Scientist: The target is the acyl-CoA thioesterase FadM from Inmirania thermothiophila.

Target sequence: MEIVSRAPFRVRRRVGWGACDPAGIIYTPRGVEFAVEVLEAWWREVLEVPWPVLLDALQGGSPIVHLELDYRRPLRPEDELTMTLWLEAIGGASARYRVRGEVAGETAFECVLVAVSIDRARFRARRIPDALRARMERYRADCGTGNS

Starting binder sequence: MIPKYELEAIVRFENEDGDVLTKTIILSVFEQDIRRLKDKFREEFKEGYYDAGFSNIEVEFNVRPRR

Folding the sequences together gives this model.
């Protein structure tokens, strides 16, 4: 996965043969896997809080509690997939993300992910820590001023 | 060709304290894939959540035309 922009966070990858069904077309939940990989990379590269650090050092977590995936076009082996992540909303304990996957400049899928900040020990919602919230708000501001 | 249906999966499960938790997944799907995806989600959610220490795992599916 290659980072091609940081605001909005945009990555590029090749669709492998293992992501496709026997007919050579991806209409399974593989787009979900791609979107989650982008979110993990965004936490590592933009928030600078890799998920192992969140779990272990910060005693937290950010499980996805709602996911919508809308395929607009099939993904095929060897497609060059570009994925962009936006942070659409930040609540007290929740964050809503959008990941758009594109091939040759056309949308292949849109994915909405809602994640909830939790206390790891009890799997209970907790407020997003102020330092993380500040970084999230900065990312959102950077995306809005990128060239509107 | 674009998918004409939505498959919604609602997973309910309990943590160690007995709290009921919910995860919702909505996918655009072709009609011919619906049964296969339901079977796949039943296996993955039940096995994965049980291995993670959750209990009382139930999966509900809803299928509707895509808007």
């Amino acid at each position: 996965m290659e980072i091609v922009s940081r605001a909005p966070f945009r990555v590029r990858r090749r669709v492998g043969w293992g992501a496709c069904d026997p007919a050579g077309i991806i209409y399974t939940p593989r787009g979900v896997e791609f979107a989650v990989e982008v979110l993990e990379a965004w936490w590592r590269e933009v928030l600078e809080v890799p998920w192992p650090v969140l779990l272990d050092a910060l005693q937290g977590g950010s499980p996805i509690v709602h996911l919508e995936l809308d395929y607009r076009r099939p993904l095929r082996p060897e497609d060059e997939l570009t994925m962009t992540l936006w942070l659409e909303a930040i609540g007290g304990a929740s964050a809503r993300y959008r990941v758009r996957g594109e091939v040759a400049g056309e949308t292949a899928f849109e994915c909405v992910l809602v994640a909830v900040s939790i206390d790891r020990a009890r799997f209970r919602a907790r407020r997003i820590p102020d330092a993380l919230r500040a970084r999230m708000e900065r990312y959102r501001a950077d995306c809005g001023t990128g060239n509107s | 060709m674009i998918p004409k249906y939505e498959l919604e999966a609602i997973v309910r499960f309990e943590n160690e304290d007995g709290d009921v938790l919910t995860k919702t997944i909505i996918l655009s799907v072709f009609e011919q894939d619906i049964r296969r995806l339901k079977d796949k989600f039943r296996e993955e959610f039940k096995e994965g959540y049980y291995d993670a220490g959750f209990s009382n795992i139930e999966v509900e599916f809803n299928v509707r035309p895509r808007r």

Colleague: All the structures and outcomes here come from computed predictions of the binding interface, not from measurements.

Scientist: What does R66H do, in the binder's tail?

Colleague: Predicted affinity is far lower. R66 forms a salt bridge with the target's D70, despite the like charge of R72 nearby. Histidine is shorter and mostly neutral, so it probably cannot keep that pairing. The design has no reliable placement on the target.

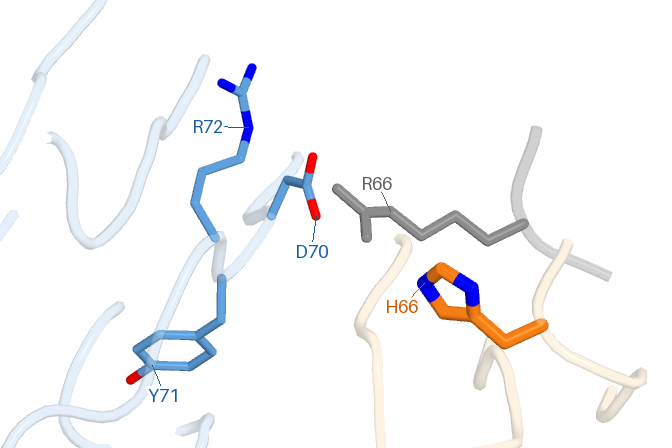
R66H near target D70, Y71 and R72, with the old side chain gray, the new one orange and target residues blue. These views use one predicted model apiece and draw its polar contacts as dashes; some don't hold up in repeat predictions, and the text doesn't count them.

Scientist: And P3F, in the loop at the other end?

Colleague: It ranks far worse than the start, with no dependable bound structure. P3 only grazes the target's Y71, so its contacts explain little. Proline's rigidity may matter, or phenylalanine may be too large.

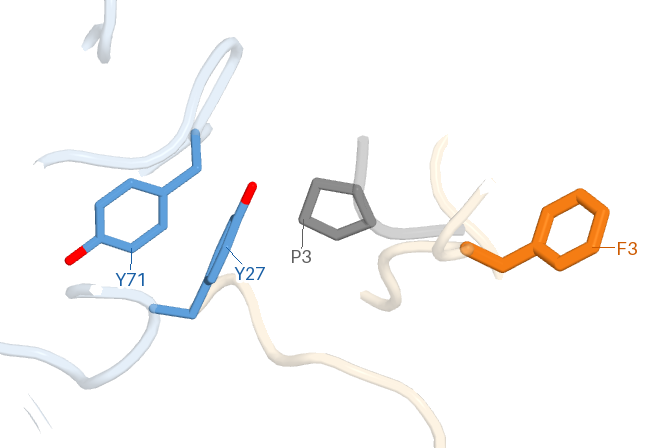
P3F laid onto the earlier design's pose, with target Y27 and Y71.

Scientist: What about S28D, in the binder's second strand?

Colleague: That scores far below the start. S28 pairs its backbone with the target's L69 and hydrogen bonds to the backbone of Y71. Aspartate would bring a negative charge close to that backbone and to D70, which may be why the prediction finds no convincing fit.

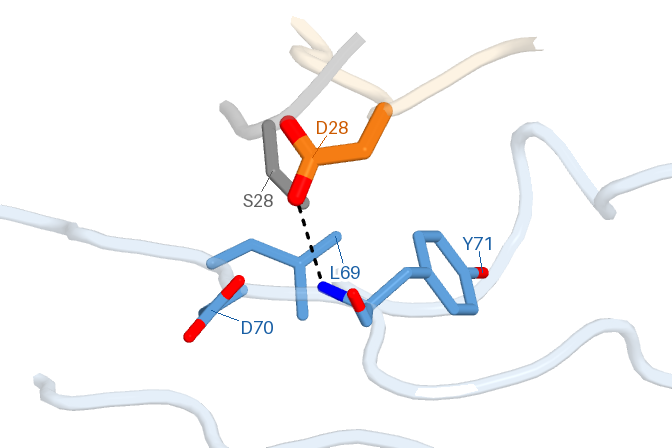
S28D with target L69, D70 and Y71.

Scientist: Suppose I2D comes with L37N, in the helix.

Colleague: The pair ranks far worse, and its position on the target is uncertain. Originally I2 just brushes the target's R72, and L37 its P29. Both swaps make a hydrophobic side chain polar, but neither can be blamed separately.

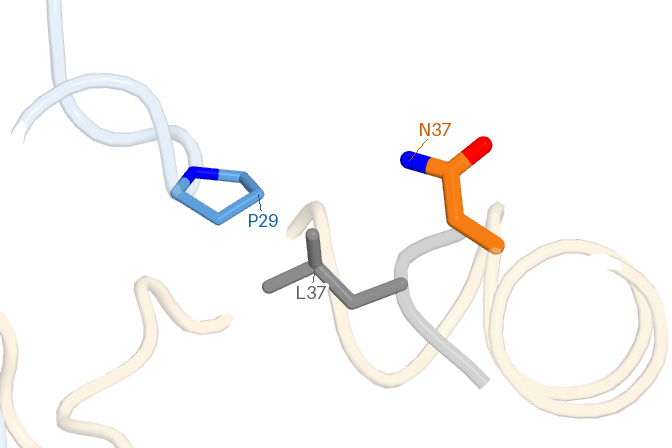
L37N laid onto the earlier design's pose, with target P29.

Scientist: How do I25Y, S28I and L37F fare together?

Colleague: Far below the start, without a trustworthy bound structure. The binder's I25 rests against the target's L67, S28 bonds to the L69 and Y71 backbone, and L37 lies at the edge of P29. All the replacements are bulkier, so crowding is plausible, though I can't say where.

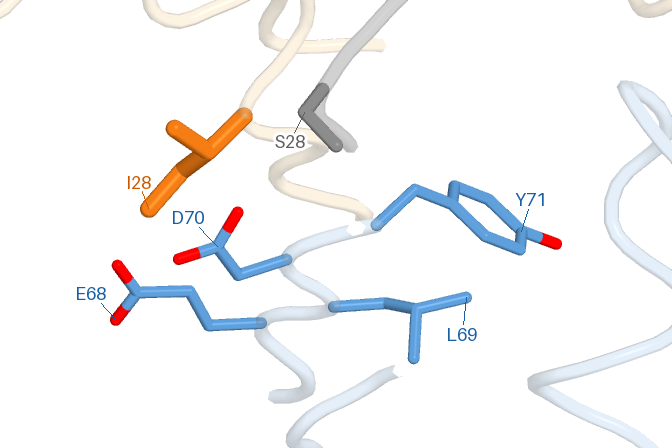
S28I with target E68, L69, D70 and Y71.

Scientist: What happens with E16K in a loop and K40E in the helix?

Colleague: Predicted affinity is higher, and both swaps carry forward. Neither old residue has a steady target contact. Now E40 hydrogen bonds to the target's Y27, whose hydroxyl is a good partner for a carboxylate, while K16 skims A121. The binder's M1 and F30 also gain packing against target I25, and I2 against R73. The new bond is an appealing explanation, but the swaps share the credit.

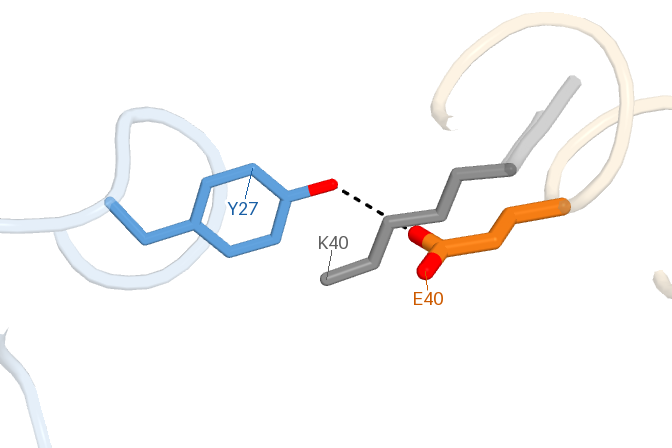
K40E with target Y27.

Scientist: Building on that, what about N15D in the first strand and I26F in the second?

Colleague: They score far below the best design so far, and no reliable complex emerges. N15 lightly touches the target's R122, F123 and R124. The binder's I26 pairs its backbone with target L67 and L69 and lies against E68. A large ring could disturb that pairing, or the new charge could be at fault.

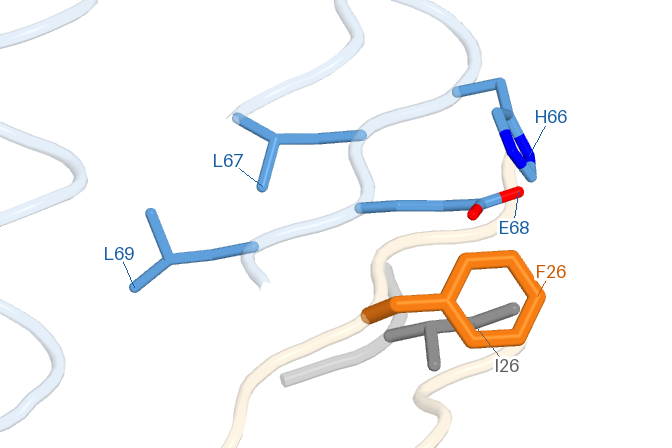
I26F laid onto the earlier design's pose, with target H66, L67, E68 and L69.

Scientist: And T22V, in the second strand?

Colleague: It ranks better and is kept. Threonine and valine both make only glancing contact with the target's V65, so the local contacts don't explain it. Elsewhere, binder I2 gains packing on P74, D17 on R124 and L27 on P29. Valine suits strands and may help this one settle.

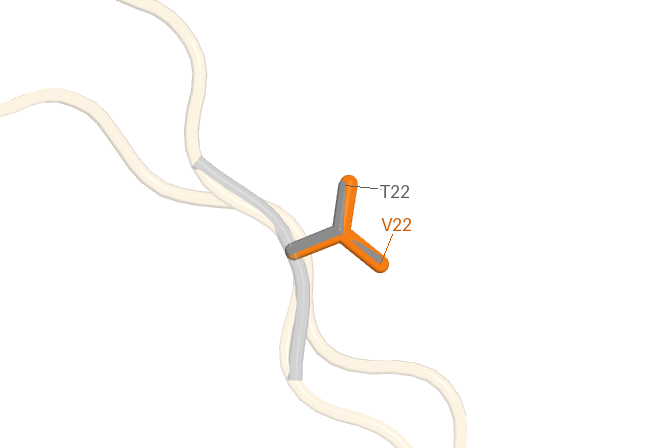
T22V, with no target residue close enough to be drawn.

Scientist: What if the loop swap F30W comes with E40K?

Colleague: Predicted affinity is lower. F30 lies against the target's I25 and T28, whereas tryptophan reaches its I25, I26, Y71 and P74. Restoring K40 trades the Y27 hydrogen bond for contact with P29. Binder I2 shifts from R73 and P74 to R72, and L27 from P29 to V32. The larger ring's reach brings no net gain in this pairing, though the lost bond could be responsible.

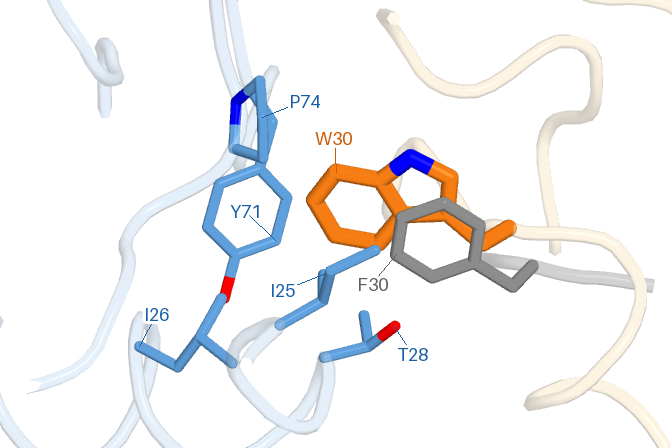
F30W with target I25, I26, T28, Y71 and P74.

Scientist: How about D19I, S28E and R66M?

Colleague: That design ranks far worse and cannot be placed with confidence. It removes the salt bridges from binder D19 to target R124 and from R66 to D70. It also replaces S28, which by now hydrogen bonds to D70 as well as the nearby backbone, with a longer side chain that could repel D70. Any of these might be enough.

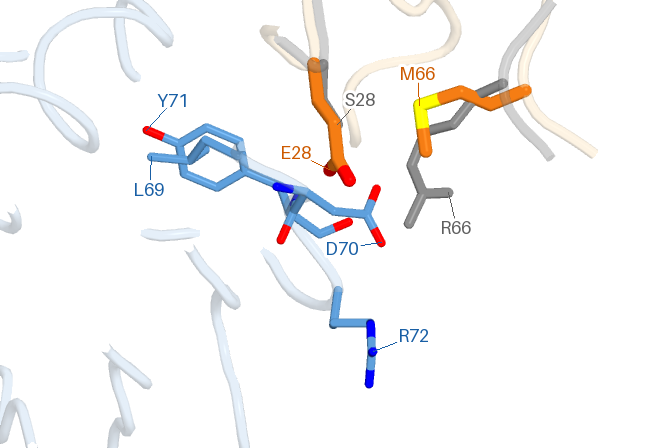
S28E and R66M laid onto the earlier design's pose, with target L69, D70, Y71 and R72.

Scientist: What does T24W do, midway along the second strand?

Colleague: It scores below the best design so far. Tryptophan keeps threonine's backbone pairing with the target's V65 and L67, and adds packing and a hydrogen bond with H66. But binder L27 loses touch with P29 and L69, and I2 with P74. The bulky ring seems to win a local contact at the expense of the wider fit.

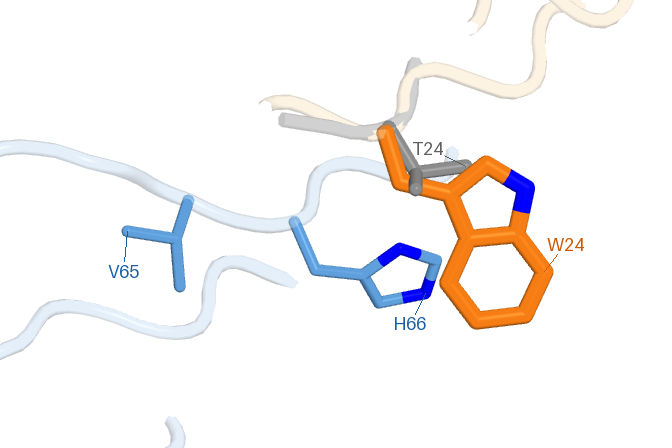
T24W with target V65 and H66.

Scientist: And D17Y, in the loop between those strands?

Colleague: Predicted affinity is lower. D17 forms salt bridges with the target's R122 and R124, while neutral tyrosine merely leans on R122. Binder N15 also loses its hydrogen bond to the F123 backbone, and S28 loses bonds to L69 and D70. These arginines appear to favor an acidic partner.

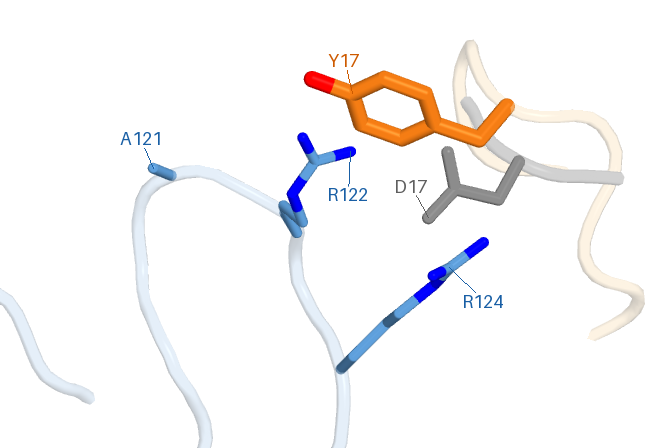
D17Y with target A121, R122 and R124.

Scientist: What about I2L, K23P in the second strand and K46E in the helix?

Colleague: Together they rank far worse. L2 contacts the target's R72 and R73 instead of R73 and P74, P23 still rests on V65, and position 46 has no steady contact either way. Binder I25 gains packing on L67, but D17 loses it on R124 and L27 on P29, and S28 loses its bond to T28. I suspect proline, which lacks a backbone NH and tends to distort strands, but it isn't isolated here.

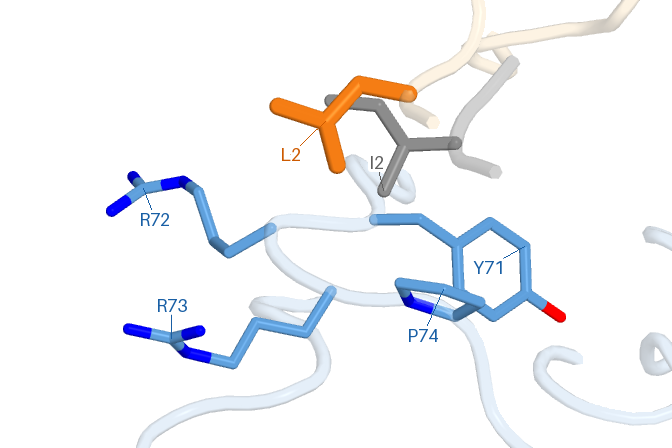
I2L with target Y71, R72, R73 and P74.

Scientist: And I26V with the helix swap D33M?

Colleague: They score far below the best design so far. Valine keeps the backbone pairing with target L67 and L69 and the contact with E68. D33 sits against the target's Y27, whereas methionine only brushes its D21, I26 and T28. Binder I2 also leaves R73 and P74, and L27 leaves P29. The visible local loss is at 33, though valine may contribute.

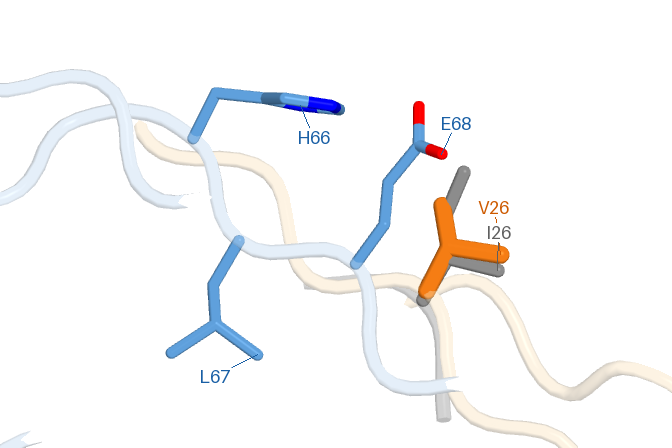
I26V with target H66, L67 and E68.

Scientist: What does L21H do, early in the second strand?

Colleague: Predicted affinity is higher, making this the best design so far. Leucine packs against the target's F123. Histidine keeps that contact and adds a hydrogen bond to the F123 backbone, and binder N15 now packs there too. A ring with polar nitrogens can serve both parts of that residue, which probably explains the gain.

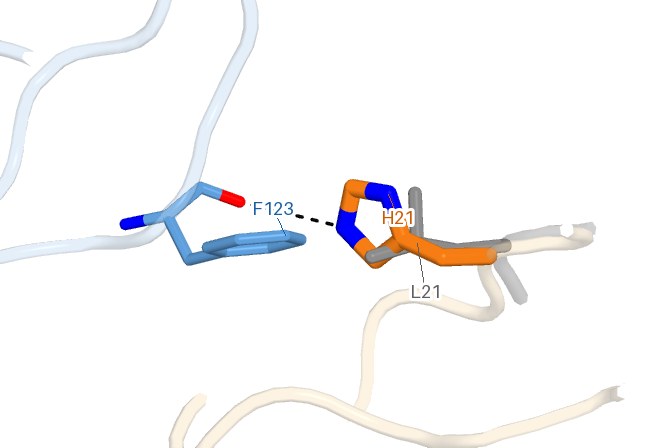
L21H with target F123.

Scientist: And the charge reversal D51K, in the helix?

Colleague: It ranks about the same and isn't kept. Neither side chain has a lasting target contact. Binder K16 loses a hydrogen bond to the target's A121 backbone, apparently at little cost.

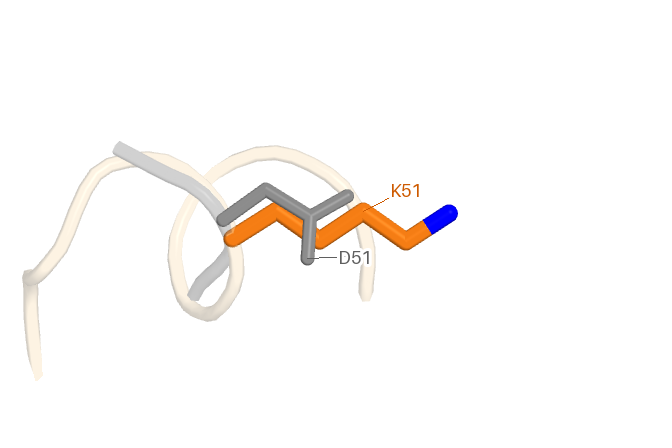
D51K, with no target residue close enough to be drawn.

Scientist: How do D19E, H21L and L37M fare?

Colleague: They rank worse. E19 keeps the salt bridge to target R124, and M37 adds T28 to leucine's contacts with Y27 and P29. Returning to L21 gives up the F123 backbone bond. Binder T24 gains a bond to H66, but N15 loses packing on F123, and K16 and K23 lose bonds to A121 and I64. That fits histidine's earlier benefit, although the other swaps may matter too.

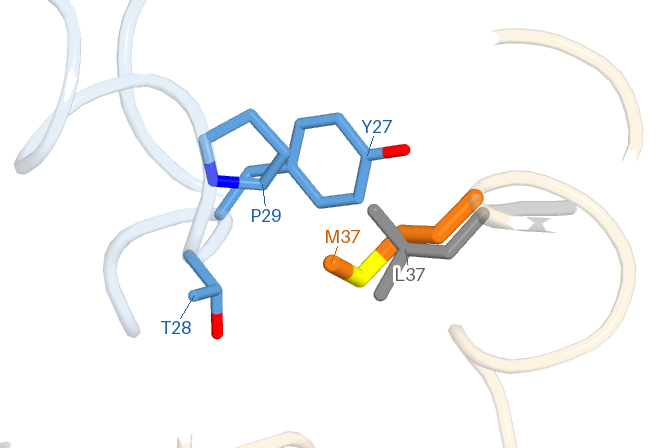
L37M with target Y27, T28 and P29.

Scientist: What about L27E in the second strand, with E40H?

Colleague: Predicted affinity is far lower, with no credible bound arrangement. Binder L27 nestles against the target's T28, P29 and L69, a largely nonpolar patch where burying a charge should be costly. E40H also removes the carboxylate that bonds to Y27, so either swap could hurt.

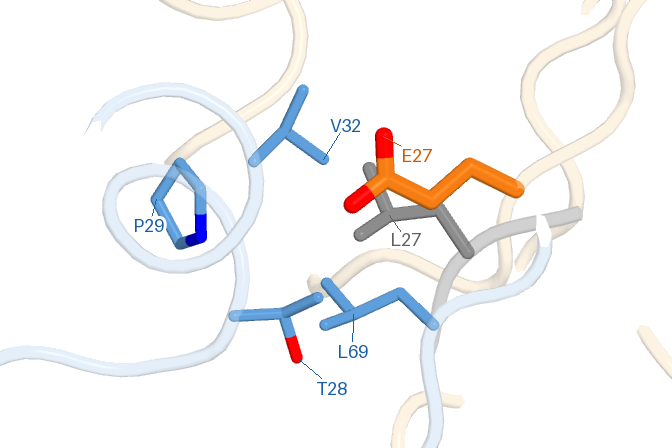
L27E with target T28, P29, V32 and L69.

Scientist: And I2L, L37I and K46E together?

Colleague: They score above the best design so far, and all are kept. L2 adds the target's R72 to the contacts with R73 and P74. I37 covers Y27 and P29 as leucine does, and E46 makes no steady contact. Binder R66 also no longer sits close to the like-charged R72. No swap gets sole credit, but I2L and K46E are evidently tolerable, which strengthens the suspicion of K23P earlier.

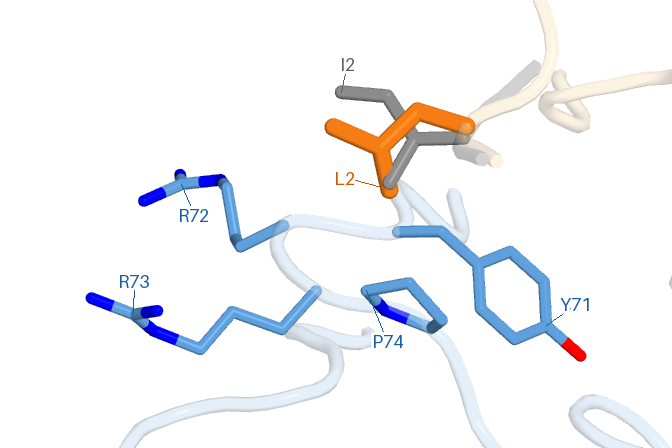
I2L with target Y71, R72, R73 and P74.

Scientist: Which design is best overall?

Colleague: That last one, carrying I2L, E16K, L21H, T22V, L37I, K40E and K46E. It ranks far better than the start, and its interface is predicted with confidence.

Final binder sequence: MLPKYELEAIVRFENKDGDVHVKTIILSVFEQDIRRIKDEFREEFEEGYYDAGFSNIEVEFNVRPRR

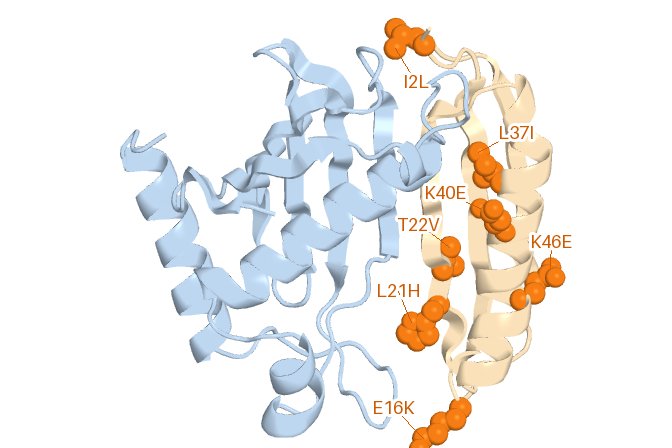
The whole final complex, with the target pale blue, the binder pale orange and side chains that differ from the start as orange spheres.

Scientist: So what does this target want from a binder?

Colleague: The predictions favor a strand that pairs, through binder positions 24, 26 and 28, with the backbone of the target's V65, L67 and L69. Along it they favor valine at 22, a compact residue at 24, hydrophobic L27 against P29 and L69, and small, polar S28 beside D70 and Y71.

At one end, they favor acidic D17 and D19 facing the target's arginine-rich loop, and H21 both packing and hydrogen bonding at F123. At the other, they favor R66 paired with target D70, proline at 3, and an aliphatic residue at 2 along R72 to P74. The best design's helix meets target Y27 with D33, R36, I37 and a hydrogen-bonding E40, though several of these preferences rest on combined swaps.

The predictions argue against acid or bulk at 28, removing the salt bridges, and probably proline within the pairing strand or charge at 27. Large aromatic swaps also fare poorly here, even when they add local contacts, so each needs judging by what the rest of the interface loses.